Substitutions in an antibody Fv directed at a VapC toxin

The target was a type II toxin-antitoxin system VapC family toxin from Candidatus Planktophila versatilis: MLLDSSVLIAILNPEDKHHQIAVDSFSESHRYQFSALSITEVLPAAFKAGTSQAVMGKLLQIATEIIALDSQIAELAASIRVSQGLKTPDAIISASATQTKAQLWTLDAKLAKAHKGARLLA

The starting antibody Fv was: VH: QVQLQQSAAELARPGASVKMSCKASGYTYTGLGTHWVKQRPGQGLEWIGYIIFEDGKTEYNQNFKDKTTLTADKSSSTAYMQLNSLTSEDSAVYYCARRYPPFPFAYWGQGTLVTVSA VL: DIVLTQSPASLAVSLGQRATISCRASESLLRNGVNTVNWFQQTPGQPPKLLIYGTSALQSGVPARFSGSGSGTDFSLNIHPMEEDDTAMYFCQQKLNGRYTFGGGTKLEIK

The two are predicted to dock like this:
């Protein structure tokens, strides 16, 4: 499964209104991935708070794989921006899930509608 | 508060079977498994496997595949482990444990002591 | 199966000194930029307690005198300064591909 940044934020923050549903969606039989872009989206608050090492450690516990933005994913993301009208971050996440043949998990209804076969957790 | 309550100590003869339980409370559902860990006296920890309450799926350490049977009762939030064909090497404390993302084995039962003696 | 070899098996350290425990994996644990080594403490008669996750991140409530490091095949747990409450067994753990293994354990005591 490839996790959108919204899902990662929900897991990392116990006070997030979607925390429990995000945690309850995990299974031992699944492998979880996220885009390296999600690190860029998640870590700024941790850097400001001086907790970046701890938050990075938690991200490394969640993932079995972190997907780099390479030229192949970038080209696919550009195509998705045109066909689905997604902004660049969401298009990169959608392209990453497509390229790795992973189901996309998100808390963002717009992304879930745009990405065929996505799972909307809330 | 998540709690894992394990069944009482077992005394058994060689060749017999025992079945122990691990009841979860304060954490009603997850696709995350109940894991089992063996510890012989003065020795390290060995991962046995897991079972998932929701669908009964299991994964076993190959060394324990023929020794153990994992089952679960979703309605009571209870996981079970049966040890078969007991030998003295099966004398150990057996723990159940559960993950809570993003943390690894954050919740542990108190352990069930199994003693195999002739 | 990935084997984790801990060394030493037993270690005695004077109060205030540094304790270092090594964990060596039989193959690299690095997969696509991800390592997954965790450390547990176990006092006699109690279940294991999580100390360190993700190689170097401290669990809540764990004192800053504990630290973890490493990559690939070589990982370590460091305790400095050594205190009386640190007398325990210590285990490393990995979970590559959803399959878990533990190191053989290190008994740490006050010298």
């Amino acid at each position: 499964m490839l996790l959108d940044s919204s899902v990662l934020i929900a897991i990392l923050n116990p006070e997030d209104k979607h925390h429990q549903i995000a945690v309850d969606s995990f299974s031992e039989s699944h492998r979880y991935q996220f885009s390296a872009l999600s690190i860029t989206e998640v870590l700024p608050a941790a850097f400001k708070a001086g907790t970046s090492q701890a938050v990075m450690g938690k991200l490394l516990q969640i993932a079995t794989e972190i997907i780099a933005l390479d030229s192949q994913i970038a080209e696919l993301a550009a195509s998705i921006r045109v066909s689905q009208g997604l902004k660049t971050p969401d298009a990169i996440i959608s392209a990453s899930a497509t390229q790795t043949k992973a189901q996309l998990w998100t808390l963002d209804a717009k992304l879930a509608k745009a990405h065929k076969g996505a799972r909307l957790l809330a | 508060q998540v709690q894992l309550q394990q069944s009482a100590a077992e005394l058994a003869r060689p060749g017999a079977s025992v079945k122990m339980s691990c009841k979860a409370s304060g954490y009603t559902y997850t696709g995350l498994g109940t894991h089992w860990v063996k510890q012989r006296p003065g020795q390290g920890l060995e991962w046995i496997g897991y079972i998932i309450f929701e669908d009964g799926k299991t994964e076993y350490n190959q060394n324990f595949k023929d020794k153990t049977t994992l089952t679960a009762d979703k309605s009571s939030s209870t996981a079970y482990m049966q040890l078969n064909s007991l030998t003295s090497e099966d004398s150990a404390v057996y723990y159940c444990a559960r993950r809570y993302p993003p943390f690894p084995f954050a919740y542990w039962g108190q352990g069930t002591l199994v003693t195999v003696s002739a | 199966d990935i084997v984790l070899t801990q060394s030493p098996a037993s270690l005695a350290v004077s109060l205030g000194q540094r304790a270092t425990i090594s964990c060596r994996a039989s193959e690299s644990l690095l997969r696509n930029g991800v390592n997954t080594v965790n450390w547990f403490q176990q006092t006699p008669g109690q279940p294991p307690k999580l100390l360190i996750y993700g190689t170097s991140a401290l669990q809540s409530g764990v004192p800053a005198r504990f630290s973890g490091s490493g990559s690939g095949t070589d990982f370590s747990l460091n305790i400095h300064p050594m205190e009386e409450d640190d007398t325990a067994m210590y285990f490393c753990q990995q979970k590559l591909n959803g399959r878990y293994t533990f190191g053989g354990g290190t008994k740490l005591e006050i010298k």

Heavy- and light-chain residues carry the prefixes H: and L:, target residues carry none, and numbering is sequential along each chain. All structures and binding effects were computed with a model rather than measured.

The heavy chain lay over helical Val23 and Asp24 and the following loop, where Glu28 met H:His35 and H:Arg99. CDR-H3 also reached Lys58, Gln61 and Ile62 on another helix. The light chain followed that helix from Gln53 into the strand carrying Glu65 and Ile66. Each variant was compared with the parent sequence, the best design up to that point.

1. H:E54K/H:P101F replaced a CDR-H2 glutamate without steady target contact and a CDR-H3 proline resting on Val23 and Phe26. Introducing the pair gave tighter predicted binding, and this became the parent sequence. H:Lys54 hydrogen-bonded to the Asp24 backbone, H:Phe101 additionally reached Ile11, and the H:Gly33 backbone gained a bond to Glu28. Fuller hydrophobic packing and a positive charge near acidic residues could both have helped.

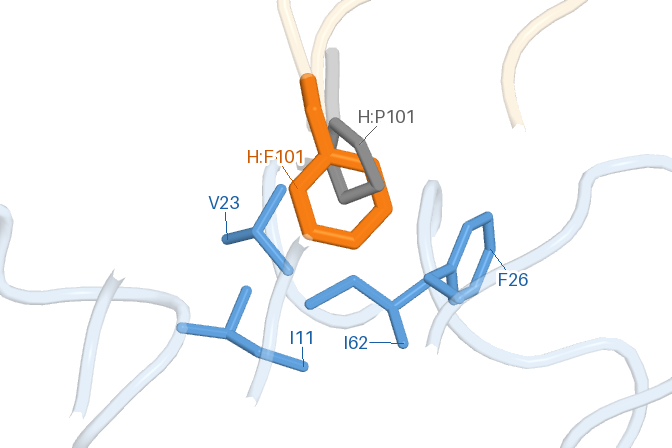
H:P101F beside Ile11, Val23, Phe26 and Ile62, with the old side chain gray, the new one orange and target residues blue. Here and below, any dashes link polar atoms that lie close in one sampled model; some don't hold up in repeat predictions, and the text doesn't count them.

2. H:L32I altered the CDR-H1 leucine lying against Phe26. For this variant, the predicted strength of binding persisted, and the parent sequence stayed. Isoleucine left Phe26 and only grazed Glu28, suggesting that the leucine's packing mattered little by itself.

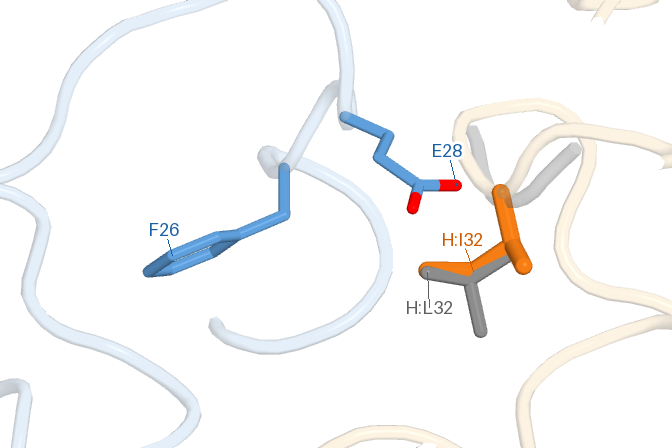
H:L32I with Phe26 and Glu28.

3. H:R99K/L:G33S changed the CDR-H3 arginine linking Glu28 to the Gln61 backbone and a CDR-L1 glycine skimming Leu60 and Ile66. The binder bearing both was predicted to perform like the parent sequence, which was kept. Lysine preserved the salt bridge but not the backbone bond, and serine merely brushed Ile66. Retaining the positive charge was probably enough.

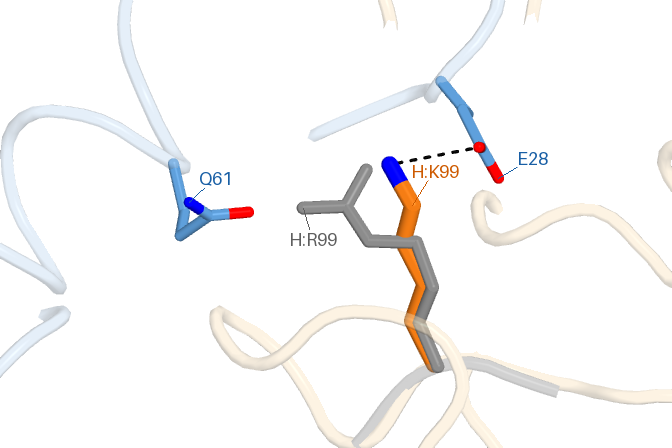
H:R99K with Glu28 and Gln61.

4. L:L96R replaced a CDR-L3 leucine that had no lasting contact with the target. Relative to the parent sequence, it strengthened the predicted association and was carried forward. The arginine made no lasting contact either. Elsewhere, L:Thr36 settled onto Leu60, while L:Val34 left Ile66 and hydrogen bonds to Gln53 and the Gln61 backbone disappeared. These shifts did not explain the gain.

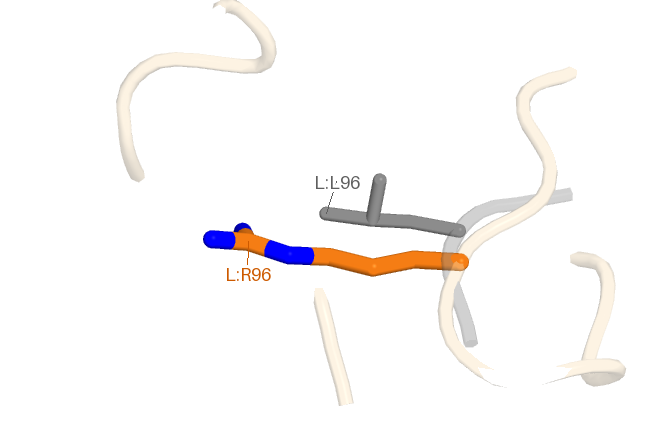
L:L96R, with no target residue near enough to be drawn.

5. H:P104G/L:N32R/L:T36E changed a CDR-H3 proline against Gln61, a CDR-L1 asparagine touching Glu65 and backbone-paired with Ile66, and the threonine on Leu60. In the computational screen, the set was predicted to leave binding essentially unchanged and was not adopted. L:Arg32 formed a salt bridge with Glu65 and L:Glu36 a hydrogen bond to Gln61. These may have been offset by losing the backbone pairing and the proline and threonine packing.

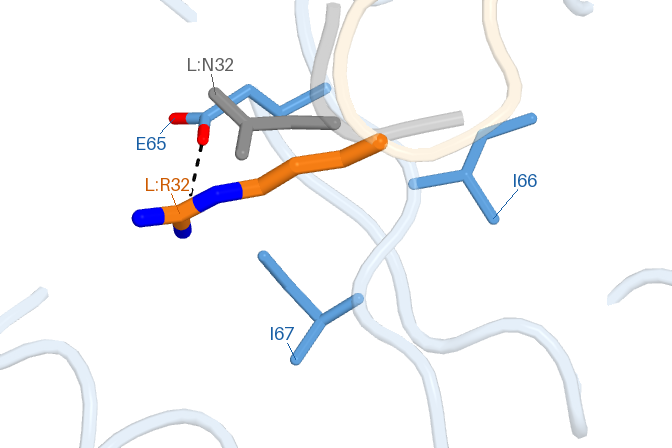
L:N32R with Glu65, Ile66 and Ile67.

6. H:G33I/H:D55W/L:G54W replaced the glycine whose backbone bonded to Glu28, a CDR-H2 aspartate at the margin of Ser27 and Ser29, and a CDR-L2 glycine close to Gly57, Leu60 and Gln61. Introducing them gave far looser predicted binding, and the variant was dropped. The model could not place it reliably on the target. Either glycine site may have lacked room for a large side chain.

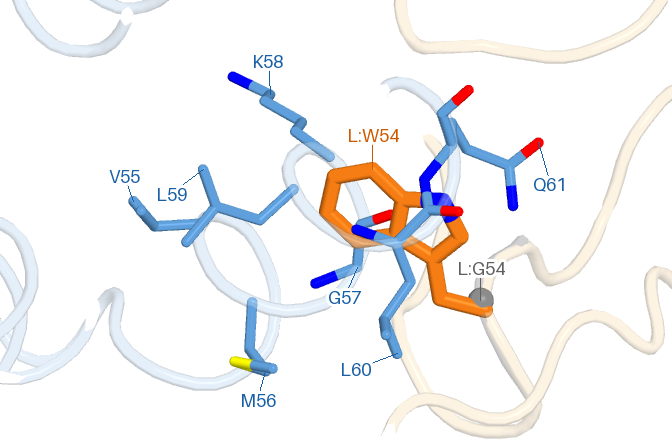
L:G54W laid onto the parent's pose, beside the target stretch from Val55 to Gln61.

7. H:Y27F/H:G31S/H:L32I altered CDR-H1, where the tyrosine hydrogen-bonded to Gln20 and Asp24, the glycine paired with the Glu28 backbone, and the leucine touched Phe26. For this variant, predicted binding strength shrank, so the parent sequence stood. H:Phe27 lost steady contact, H:Ile32 only grazed Glu28, and H:Ser31 bonded to the Phe26 backbone instead of Glu28. Since H:L32I alone was neutral, suspicion fell on the other substitutions or on the combination.

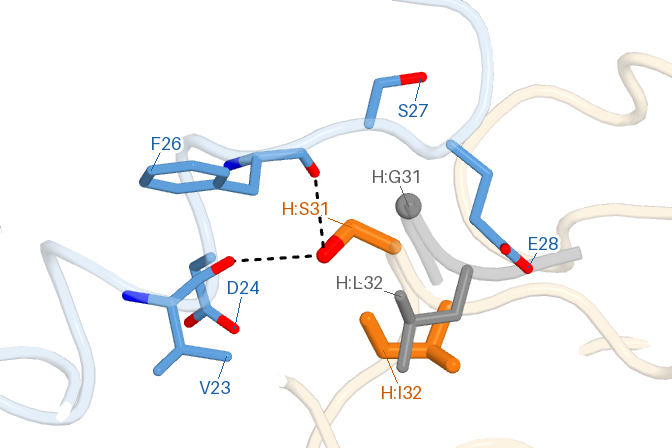
H:G31S/H:L32I with Val23, Asp24, Phe26, Ser27 and Glu28.

8. H:Y27F/L:S56L removed the same tyrosine hydroxyl and replaced a CDR-L2 serine at the edge of Gln53. This binder was predicted to perform like the parent sequence and was set aside. H:Phe27 scarcely reached Gln20, L:Leu56 leaned on Gln53, and CDR-L1 rearranged along Thr64 to Ile66. The hydroxyl appeared dispensable, pointing tentatively to H:G31S in variant 7.

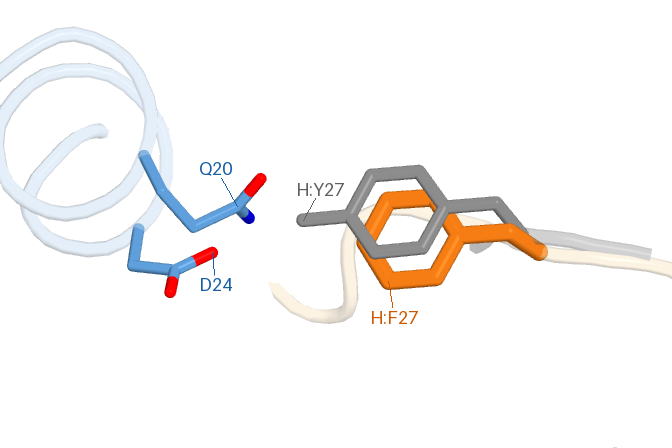
H:Y27F with Gln20 and Asp24.

9. L:N97D put an acid in place of a CDR-L3 asparagine that only just reached Arg31. Relative to the parent sequence, it did not appreciably alter the predicted association and was not retained. The aspartate formed a salt bridge with Arg31, and L:Val34 regained Ile66. The ion pair may have done little more than repay the cost of shedding water.

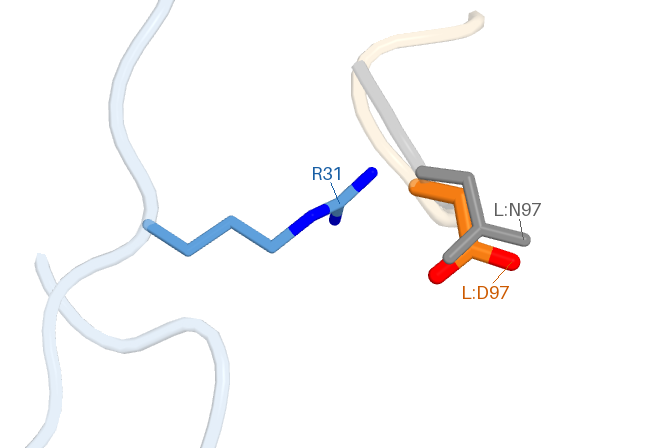
L:N97D with the target's Arg31.

10. H:K57D reversed the charge of a CDR-H2 lysine resting on Ser29. The screen predicted about the same binding, and lysine was kept. Aspartate maintained the contact and added a hydrogen bond to Ser29. Opposite this neutral serine, the sign of the charge apparently mattered little.

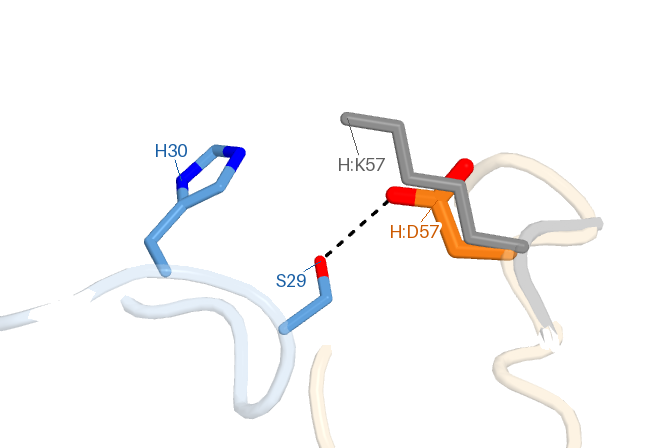
H:K57D with Ser29 and His30.

11. L:N32W replaced the asparagine that lay against Glu65 and paired with the Ile66 backbone. Introducing it gave steady predicted binding, leaving the parent sequence in place. Tryptophan gave up both interactions and packed against Ile66, while L:Val34 took over Leu60 from L:Thr36. As in variant 5, this position seemed able to trade one kind of contact for another.

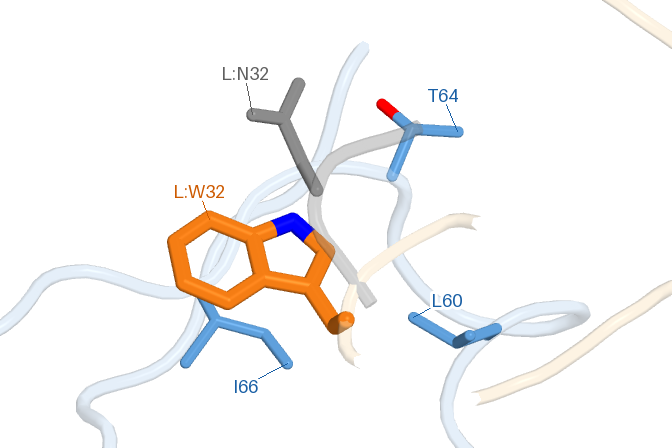
L:N32W with Leu60, Thr64 and Ile66, the old binder laid onto the new pose.

12. H:Y27F/L:A57P changed the tyrosine bonded to Gln20 and Asp24 and a CDR-L2 alanine skirting Gln53, Ala54 and Gly57. For this variant, predicted binding strength held level, and neither substitution was kept. H:Phe27 had no stable contact, while proline sat against Gln53 and Ala54. The hydroxyl again looked expendable, unless the proline compensated for it.

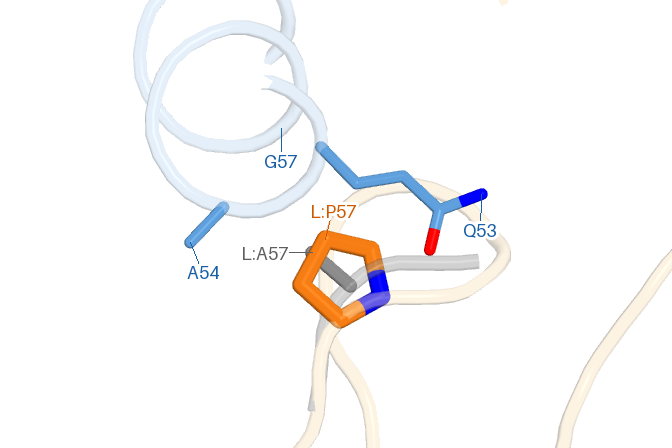
L:A57P with Gln53, Ala54 and Gly57.

13. H:Y29F/L:T36N/L:N97D replaced a CDR-H1 tyrosine on Val23, the threonine on Leu60 and the asparagine near Arg31. The binder bearing them was predicted to outperform the parent sequence and succeeded it. H:Phe29 stayed on Val23, L:Asn36 kept Leu60 while hydrogen-bonding to Gln61, and L:Asp97 paired with Arg31. Because L:N97D alone was neutral, the gain probably needed a more hydrophobic ring on Val23, the added Gln61 bond, or both.

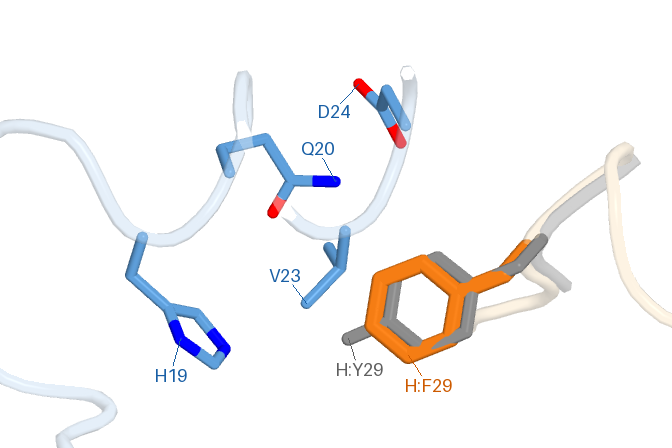
H:Y29F with His19, Gln20, Val23 and Asp24.

14. H:I52R/H:K57R/H:F103W changed a CDR-H2 isoleucine against Glu28 and Ser29, the lysine on Ser29 and a CDR-H3 phenylalanine on Lys58. Relative to the parent sequence, they greatly weakened the predicted association and were discarded. H:Arg52 bonded to the Phe26 backbone, H:Arg57 bonded to Ser29, and H:Trp103 remained on Lys58. However, H:Gly31 and H:Gly33 both lost their backbone bonds to Glu28, suggesting that the larger residues disturbed the fit around this loop.

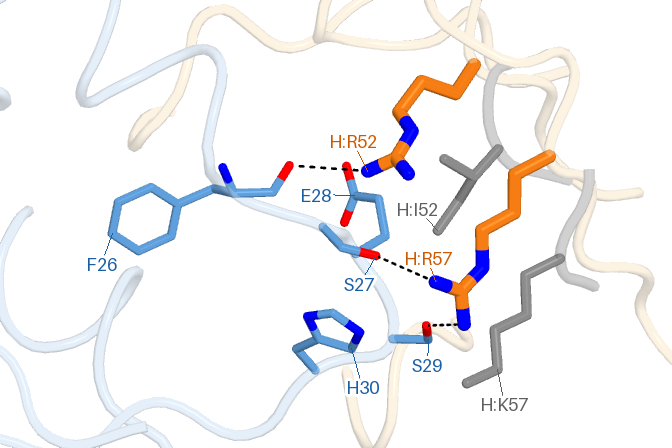
H:I52R/H:K57R with Phe26, Ser27, Glu28, Ser29 and His30.

15. H:H35R/H:F101I/L:N38Q replaced the histidine bonded to Glu28, the phenylalanine now covering Ile11, Val23, Phe26 and Ile62, and the CDR-L1 asparagine bonded to Gln61. The screen predicted much weaker binding, so the parent sequence remained. H:Arg35 formed a salt bridge with Glu28, and the other new residues kept their partners, although L:Asn32 let go of Glu65 and Ile66. Crowding at Glu28 or Gln61, or poorer filling by isoleucine, could have been responsible.

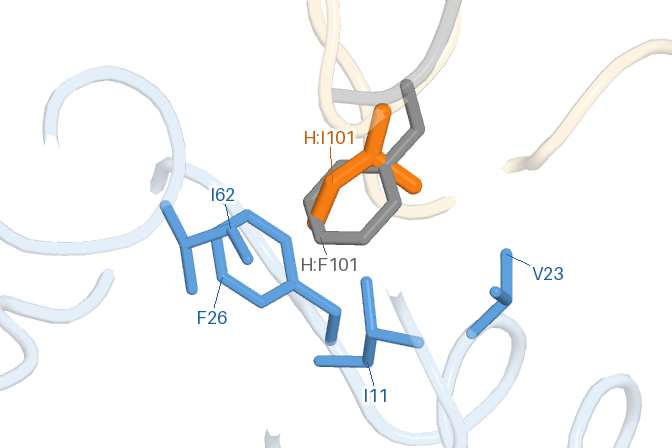
H:F101I with Ile11, Val23, Phe26 and Ile62.

16. H:F101W/L:G33F/L:V34G altered that phenylalanine, a CDR-L1 glycine grazing Ile66 and the valine lying along Ala63 to Ile66. Introducing them gave much looser predicted binding, and none was adopted. Tryptophan touched the same patch and L:Phe33 met Leu60 and Ile66, but the valine's packing and the L:Asn32 backbone pairing vanished. Either the remodelled CDR-L1 or an oversized indole might account for the loss.

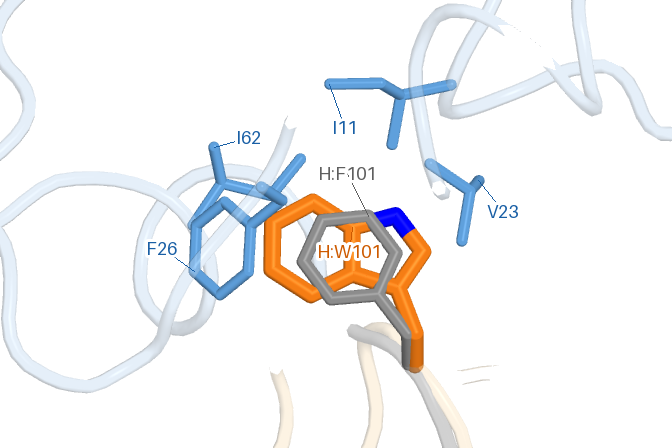
H:F101W with Ile11, Val23, Phe26 and Ile62.

17. H:L32I/H:F101I placed isoleucines at the leucine on Phe26 and the phenylalanine in the adjoining hydrophobic patch. For this variant, predicted binding strength shrank sharply, and the parent sequence was retained. H:Ile32 touched Phe26 and Glu28, and H:Ile101 kept the phenylalanine's neighbours. With H:L32I neutral in an earlier background, H:F101I was the likelier cause, consistent with variant 15. A smaller, branched side chain presumably reached the patch without filling it.

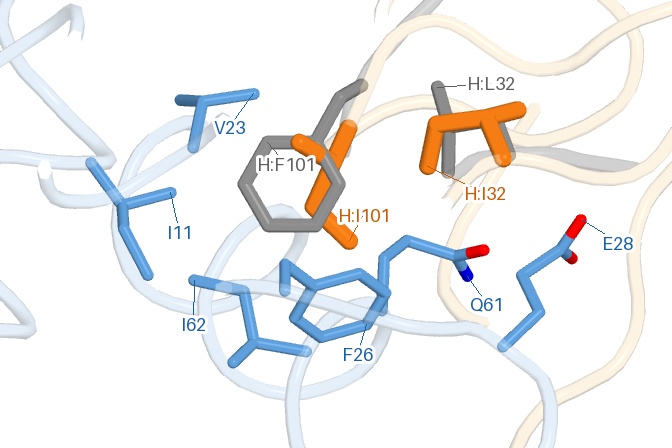
H:L32I/H:F101I with Ile11, Val23, Phe26, Glu28, Gln61 and Ile62.

The best design was variant 13, which had accumulated H:Y29F/H:E54K/H:P101F/L:T36N/L:L96R/L:N97D. It was predicted to bind far better than the starting Fv, with a confidently modelled interface.

Its sequence was: VH: QVQLQQSAAELARPGASVKMSCKASGYTFTGLGTHWVKQRPGQGLEWIGYIIFKDGKTEYNQNFKDKTTLTADKSSSTAYMQLNSLTSEDSAVYYCARRYFPFPFAYWGQGTLVTVSA VL: DIVLTQSPASLAVSLGQRATISCRASESLLRNGVNNVNWFQQTPGQPPKLLIYGTSALQSGVPARFSGSGSGTDFSLNIHPMEEDDTAMYFCQQKRDGRYTFGGGTKLEIK

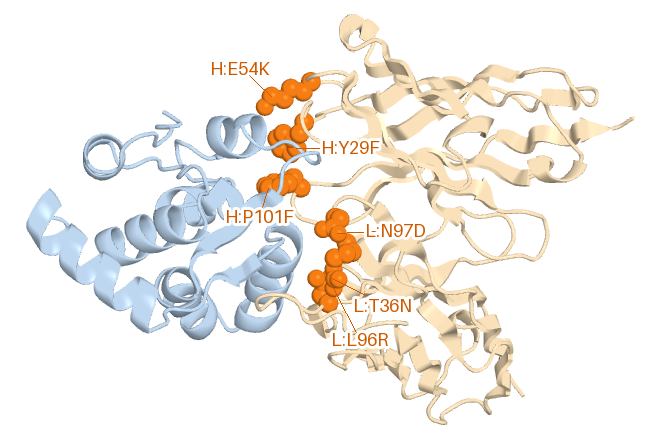
The final complex, with the target pale blue, the binder pale orange and side chains differing from the start as orange spheres.

The predictions favored phenylalanine at H:101, against Ile11, Val23, Phe26 and Ile62, with another aromatic ring at H:29 on Val23. Around Glu28 they favored a positive charge at H:99, histidine at H:35, compact isoleucine at H:52, and glycines at H:31 and H:33 offering backbone hydrogen bonds. On the light chain, they favored asparagines at L:36 and L:38 for Gln61 and valine at L:34 along Ala63 to Ile66. H:Lys54 belonged to an improved pair, and L:Arg96 helped for reasons the contacts left unclear.

H:57 and L:32 tolerated quite different side chains, and new salt bridges to Arg31 or Glu65 did not suffice to improve predicted binding. The predictions argued against replacing H:Phe101, adding bulk around Glu28 or at L:Gly54, and removing the L:Val34 side chain, although each of these warnings came from variants with several substitutions.